# Redesigning a minibinder against flavodoxin

The surface that the binder covered on this flavodoxin, from Atopobiaceae, was made mostly of loops. One loop, rich in threonine and glycine, led into the start of a helix, while its neighbours carried a tryptophan and a scattering of acidic side chains.

Target sequence: MGKSVAIVYWTGTGNTEEMAQAFEAGVTEAGGTPKLVGVADFSAGEVSSYDALAFGCPAMGDEELESEEFEPVWDACKEVLGGRPVVLFGSYAWADGDWMVNWKENADAASVNVVATVTAFEAPDDDAQAALKAAAKTLVEA

The starting design, a helical minibinder of 88 residues: SELEKLRERVREQMKEIMKRINEIEDEEKKKLAKKYVSLQNDMPDAEAIKKMLNIAEKFIDGKLTKEEFEKRAEKFVEKVIEERERRR

All the structures and binding changes described here were predicted by computation, not observed in experiments.

At the outset, the binder's first helix lay against target Trp94. Its second helix placed Asn41 and Asp42 among the loops, and its fourth reached target Thr13 and Glu18. Each mutant was made from the best design so far, called the template, and compared with it.

## 1. p.Arg11His and p.Ala46Ser

After p.Arg11His and p.Ala46Ser, the binder was predicted to hold the target more loosely than the starting design did, and neither mutation was kept. Binder Arg11, in the first helix, had rested on target Trp94, hydrogen-bonded to its backbone and formed a salt bridge with Asp96. Binder Ala46, in the third helix, had only grazed target Glu122. The mutant could not be placed reliably on the target, so its contacts were unknown.

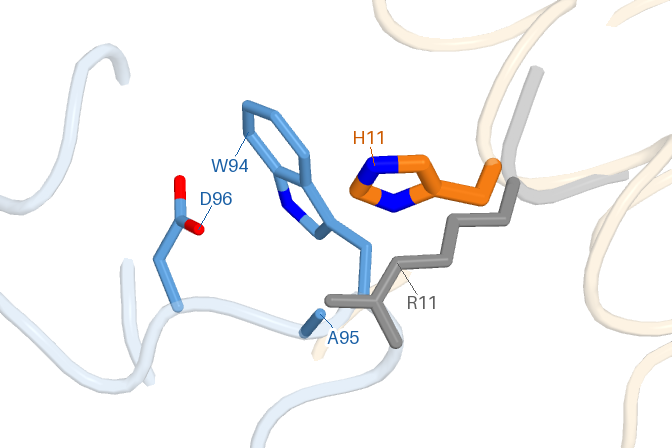
The p.Arg11His site, with the old side chain in gray, the new one in orange, and target Trp94, Ala95 and Asp96 in blue. Here and below, any dashes link polar atoms that lie close in one sampled model; only those that persist from model to model count as bonds in the text.

## 2. p.Ala46Ser

For predicted binding, p.Ala46Ser on its own was detrimental, and the template stayed as it was. The serine made a hydrogen bond to target Glu122 that alanine could not, so the contacts did not explain the loss. Possibly the bond failed to repay the cost of stripping water from the polar groups.

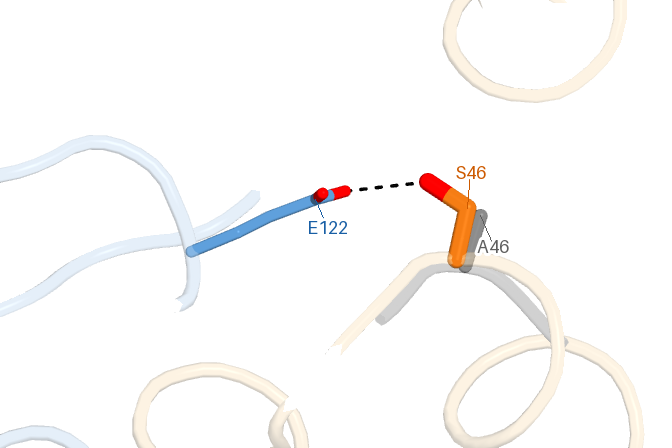
The p.Ala46Ser site beside target Glu122.

## 3. p.Arg11His and p.Met14Gly

Following p.Arg11His and p.Met14Gly, the modelled complex was more stable, and this mutant became the template. His11 kept the hydrogen bond to the backbone of target Trp94 and replaced the salt bridge to Asp96 with a hydrogen bond. One helical turn along, Met14 had leaned on that tryptophan, whereas Gly14 hardly reached it.

Other binder residues took up the work: Lys15 gained a salt bridge to target Asp96, and Val37 settled against Trp94 and bonded to it through its own backbone. The smaller side chains may have let this target loop seat better, although neither mutation could be credited separately.

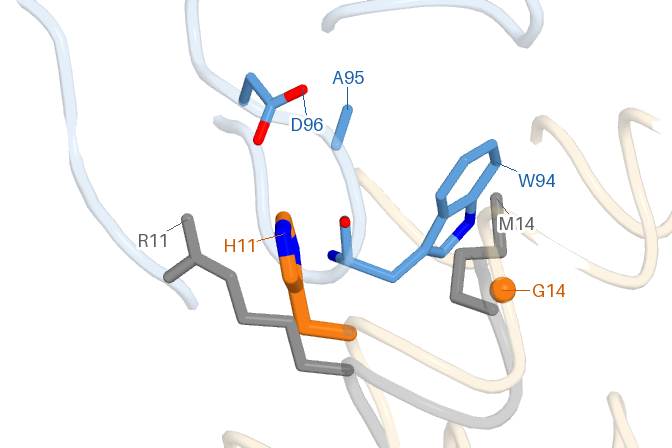
The p.Arg11His and p.Met14Gly sites with target Trp94, Ala95 and Asp96.

## 4. p.Gln40Met

After p.Gln40Met, the binder was expected to grip the target more tightly than the template did, so the mutation was carried forward. Gln40, in the binder's second helix, had lain against target Trp94, while the methionine only brushed Ala93 and Trp94. Added contact therefore did not account for the gain. Removing a polar amide from beside the tryptophan may have been what mattered.

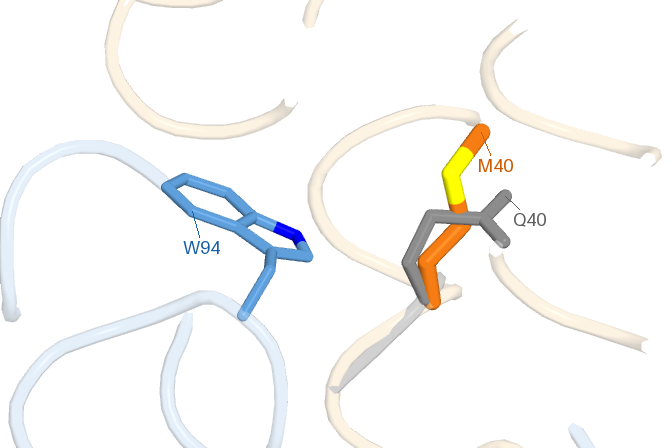
The p.Gln40Met site next to target Trp94.

## 5. p.Met43Phe and p.Ala46Val

For computed binding, the pairing of p.Met43Phe and p.Ala46Val was strongly detrimental, and it was dropped. In the loop after the binder's second helix, Phe43 touched target Thr13 and made backbone hydrogen bonds to Thr13 and Asn15, just as methionine had. Val46, like alanine, scarcely met target Glu122.

The differences lay elsewhere. Binder Ile49 reached target Trp94, but binder Lys34 lost its salt bridge to Glu64, Pro44 its backbone bond to Ala123, and Val77 its contact with Thr13. This suggested that the added bulk had shifted the binder on the target.

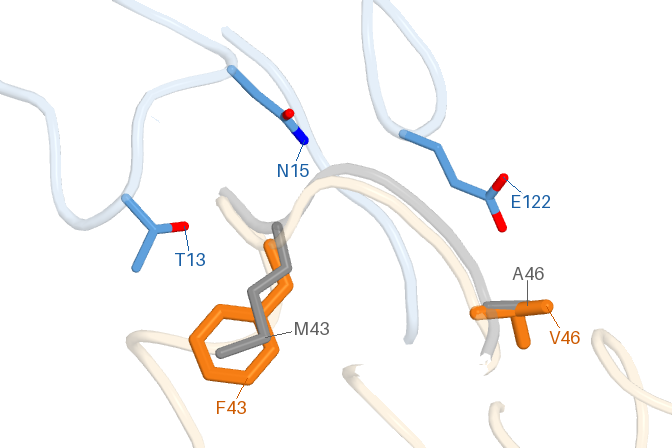
The p.Met43Phe and p.Ala46Val sites with target Thr13, Asn15 and Glu122.

## 6. p.His11Lys and p.Gly14Phe

Following p.His11Lys and p.Gly14Phe, the predicted complex was far less stable, and the template was retained. Binder His11 had bonded to target Trp94 and Asp96, with Gly14 leaving room beside the tryptophan. A phenyl ring could have crowded that space, but no dependable arrangement of the complex emerged, and the lysine might equally have contributed.

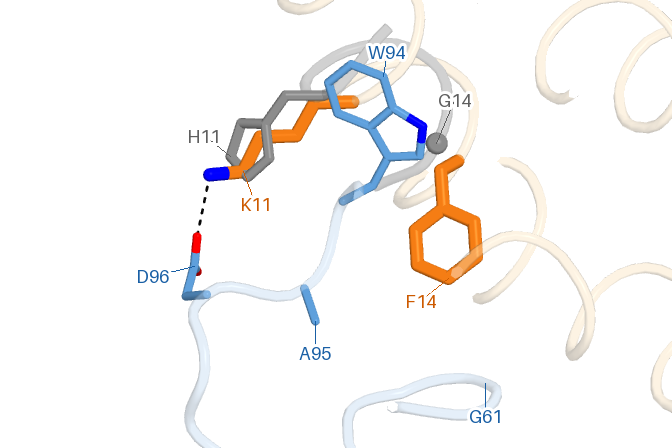
The p.His11Lys and p.Gly14Phe sites with target Gly61, Trp94, Ala95 and Asp96.

## 7. p.Met18Ile and p.Met43His

With p.Met18Ile and p.Met43His, the binder's modelled hold was much looser than the template's, so both were discarded. In the first helix, Ile18 kept methionine's contacts with target Gly61 and Trp94 and added Asp62. His43 preserved the contacts with target Thr13 and Asn15.

Farther away, despite some new contacts, binder Lys34, Asn41 and Pro44 lost their links to target Glu64, Ser91 and Ala123, respectively. The interface appeared to have rearranged unfavorably, through either mutation or both.

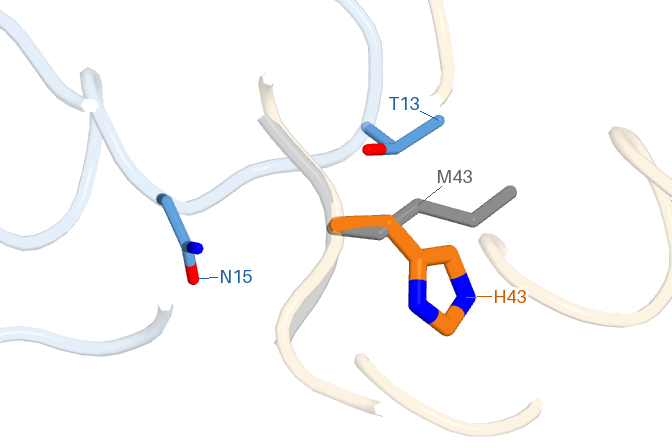
The p.Met43His site with target Thr13 and Asn15.

## 8. p.Asp42His and p.Ala46His

Together, p.Asp42His and p.Ala46His were very harmful to predicted binding and were not adopted. Binder Asp42 had hydrogen-bonded to the target backbone from Gly12 through Thr16, and to the side chains of Thr11, Thr16 and Ser91. Such a cradle of amides and hydroxyls at the start of a helix suits a compact anion, which histidine would be unlikely to imitate. The mutant had no trustworthy placement, however, and His46 may have added to the damage.

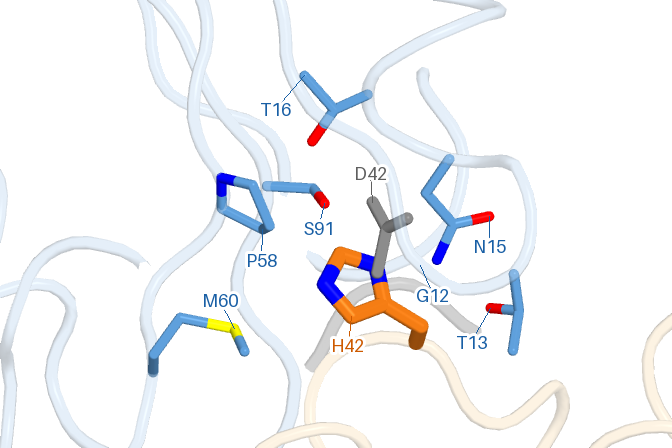
The p.Asp42His site among target Gly12, Thr13, Asn15, Thr16, Pro58, Met60 and Ser91.

## 9. p.His11Arg and p.Leu39Gly

Following p.His11Arg and p.Leu39Gly, the computed complex was much less stable, leaving the template unchanged. The restored Arg11 lay on target Trp94, bonded to the Ala95 backbone and paired with Asp96. In the binder's second helix, Leu39 had covered target Trp10 and Gly12, whereas glycine only skimmed Met60. Binder Lys34 also lost its salt bridge to target Glu64. Giving up leucine's hydrophobic contact was a plausible cost, but its share could not be separated from the arginine's.

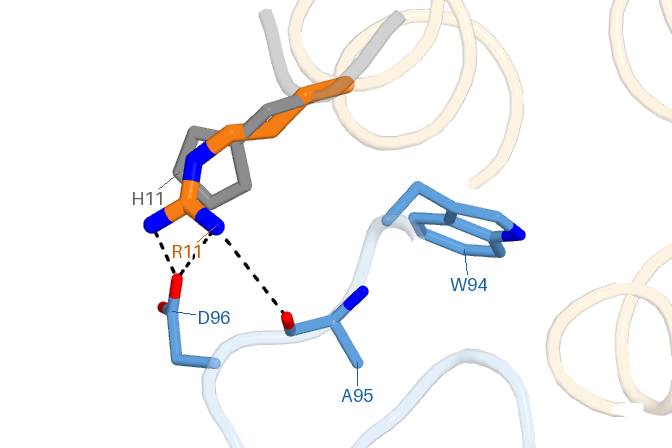
The p.His11Arg site with target Trp94, Ala95 and Asp96.

## 10. p.Asp42Tyr

After p.Asp42Tyr, the binder was predicted to hold on far more loosely than the template, which kept its aspartate. No convincing bound position was found, and here the loss belonged to binder position 42 alone. A large, neutral ring presumably could neither fit the target loop from Thr11 to Thr16 nor accept its hydrogen bonds as the carboxylate had, in keeping with the histidine result.

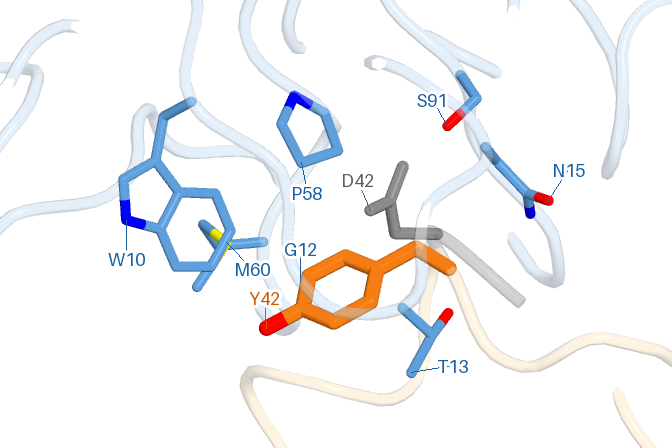
The p.Asp42Tyr site among target Trp10, Gly12, Thr13, Asn15, Pro58, Met60 and Ser91.

## 11. p.Arg7Tyr

For modelled binding, p.Arg7Tyr was severely detrimental, and it was set aside. Arg7, early in the binder's first helix, had lain on target Phe121 and formed a salt bridge with Glu122. Tyrosine touched both but offered no positive charge, and binder Pro44 and Val77 lost their contacts with target Ala123 and Thr13, respectively. Packing alone seemed a poor substitute for the ion pair.

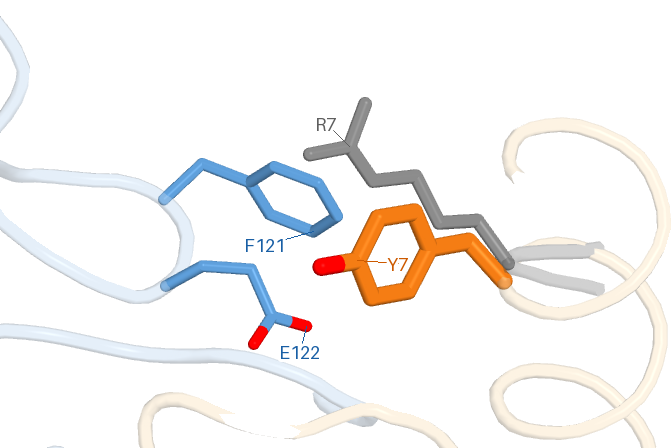
The p.Arg7Tyr site beside target Phe121 and Glu122.

## 12. p.Val10Ile and p.Met18Thr

Following p.Val10Ile and p.Met18Thr, the complex was expected to be far less stable, and neither was retained. Binder residue 10, in the first helix, remained at the fringe of target Trp94. Thr18 still met that tryptophan but exchanged methionine's contact with target Gly61 for one with Asp62. These modest changes hardly explained so large a loss, although threonine, like isoleucine earlier, is β-branched and may have suited position 18 less well than a flexible methionine.

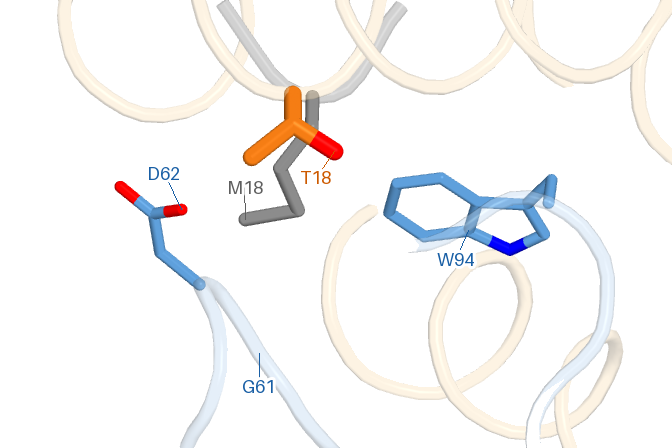
The p.Met18Thr site with target Gly61, Asp62 and Trp94.

## 13. p.Ala46Val and p.Arg84Gln

With p.Ala46Val and p.Arg84Gln, the predicted grip was much weaker than the template's, and the mutant went no further. Arg84, in the binder's fourth helix, had hydrogen-bonded to target Asn15 and the Thr13 backbone and formed a salt bridge with Glu18. The shorter, neutral glutamine could not supply that charge. Yet the bound geometry was uncertain, and Val46, replacing the alanine near target Glu122, had appeared in a poor mutant before, so either change could have been responsible.

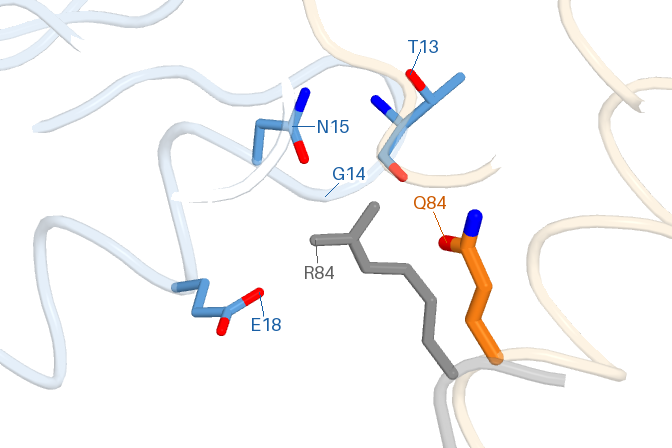
The p.Arg84Gln site with target Thr13, Gly14, Asn15 and Glu18.

## 14. p.His11Arg and p.Gly14Tyr

The combination of p.His11Arg and p.Gly14Tyr was highly detrimental to computed binding, and the template stood. Tyr14 pressed against target Trp94, but Arg11 only grazed it and lacked histidine's hydrogen bonds. Binder Lys15 lost its salt bridge to target Asp96, and binder Met18 came away from Gly61 and Trp94. The ring may have propped the first helix off the target, gaining its own contact at its neighbours' expense, though it was not tested alone.

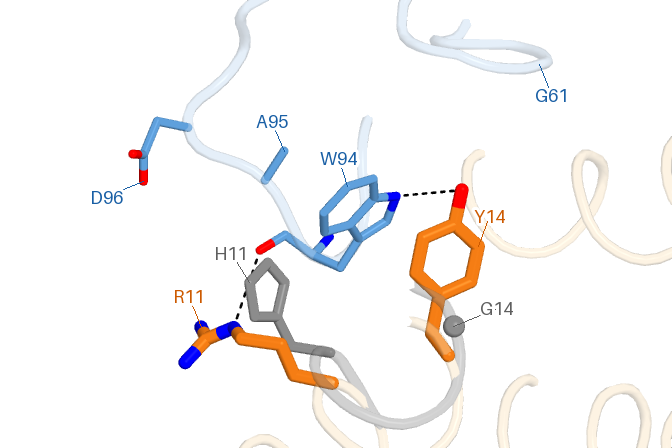
The p.His11Arg and p.Gly14Tyr sites with target Gly61, Trp94, Ala95 and Asp96.

## 15. p.Met40Gly and p.Asn54Asp

Following p.Met40Gly and p.Asn54Asp, the modelled complex was far more stable, and both mutations entered the template. Gly40, like methionine, made only glancing contact with target Ala93 and Trp94. Binder residue 54, in the third helix, had no lasting contact before or after.

Meanwhile, binder Leu39 gained packing and a backbone hydrogen bond with target Thr13, and binder Ile49 reached target Ala93. Removing the side chain at position 40 may have allowed a closer fit, but an indirect effect of Asp54 could not be excluded.

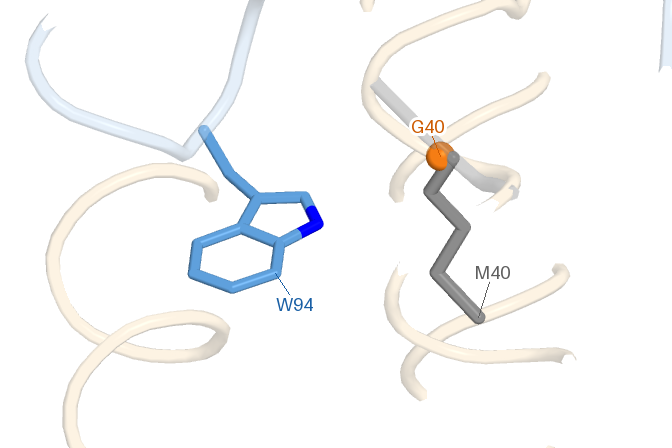
The p.Met40Gly site next to target Trp94.

## 16. p.Asn41Ile and p.Arg88Lys

After p.Asn41Ile and p.Arg88Lys, the binder was predicted to hold the target much more loosely than the template did, and both were rejected. Binder Asn41 had hydrogen-bonded to the backbone of target Ala59, Ala93, Trp94 and Ala95. Isoleucine nestled between the same loops but had no polar group to make those bonds. At the binder's C terminus, Lys88 only brushed target Glu17 and Gln21, where arginine had formed a salt bridge with Glu17. Either loss could have been costly.

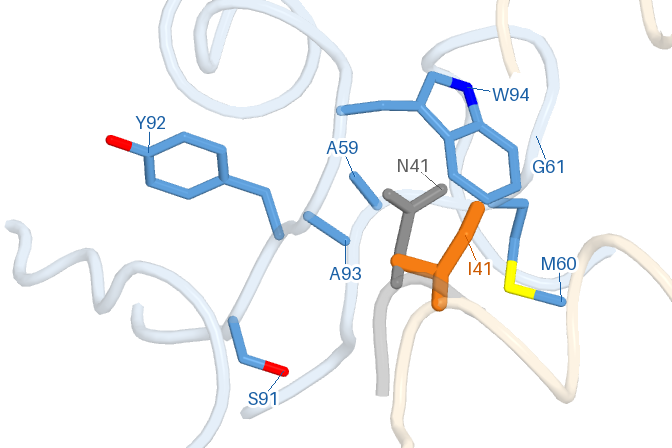
The p.Asn41Ile site between target Ala59 to Gly61 and Ser91 to Trp94.

## The final design and what the target wants

The best design was mutant 15, which carried p.Arg11His, p.Met14Gly, p.Gln40Gly and p.Asn54Asp relative to the start and was predicted to bind far better.

Final sequence: SELEKLRERVHEQGKEIMKRINEIEDEEKKKLAKKYVSLGNDMPDAEAIKKMLDIAEKFIDGKLTKEEFEKRAEKFVEKVIEERERRR

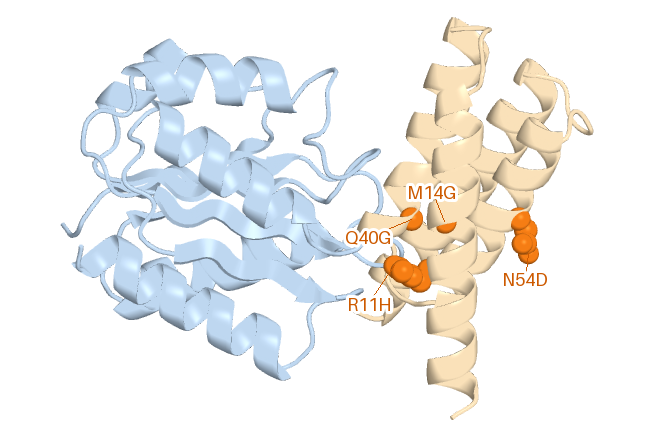
The final complex, with the target in pale blue, the binder in pale orange and the side chains that differ from the start as orange spheres.

At the centre of the interface, the predictions favored compact polar side chains that bonded to the target's backbone: a carboxylate at binder position 42 for the loop from Thr11 to Thr16, and an amide at 41 between Ala59 and the Trp94 loop. Around the acidic rim they favored positive charge, most clearly binder Arg7 against target Glu122. Paired mutations gave more tentative support to binder Asn41, Arg84 and Arg88, and to hydrophobic Met18, Leu39 and Met43.

Near target Trp94, the predictions favored leaving room, with glycine at binder positions 14 and 40 and a hydrogen-bonding histidine at 11, although each arrived alongside another mutation. They argued against rings at binder positions 14, 42 and 43, β-branched residues at 18, anything tried in place of Ala46, and trading a salt bridge or hydrogen bond for packing alone.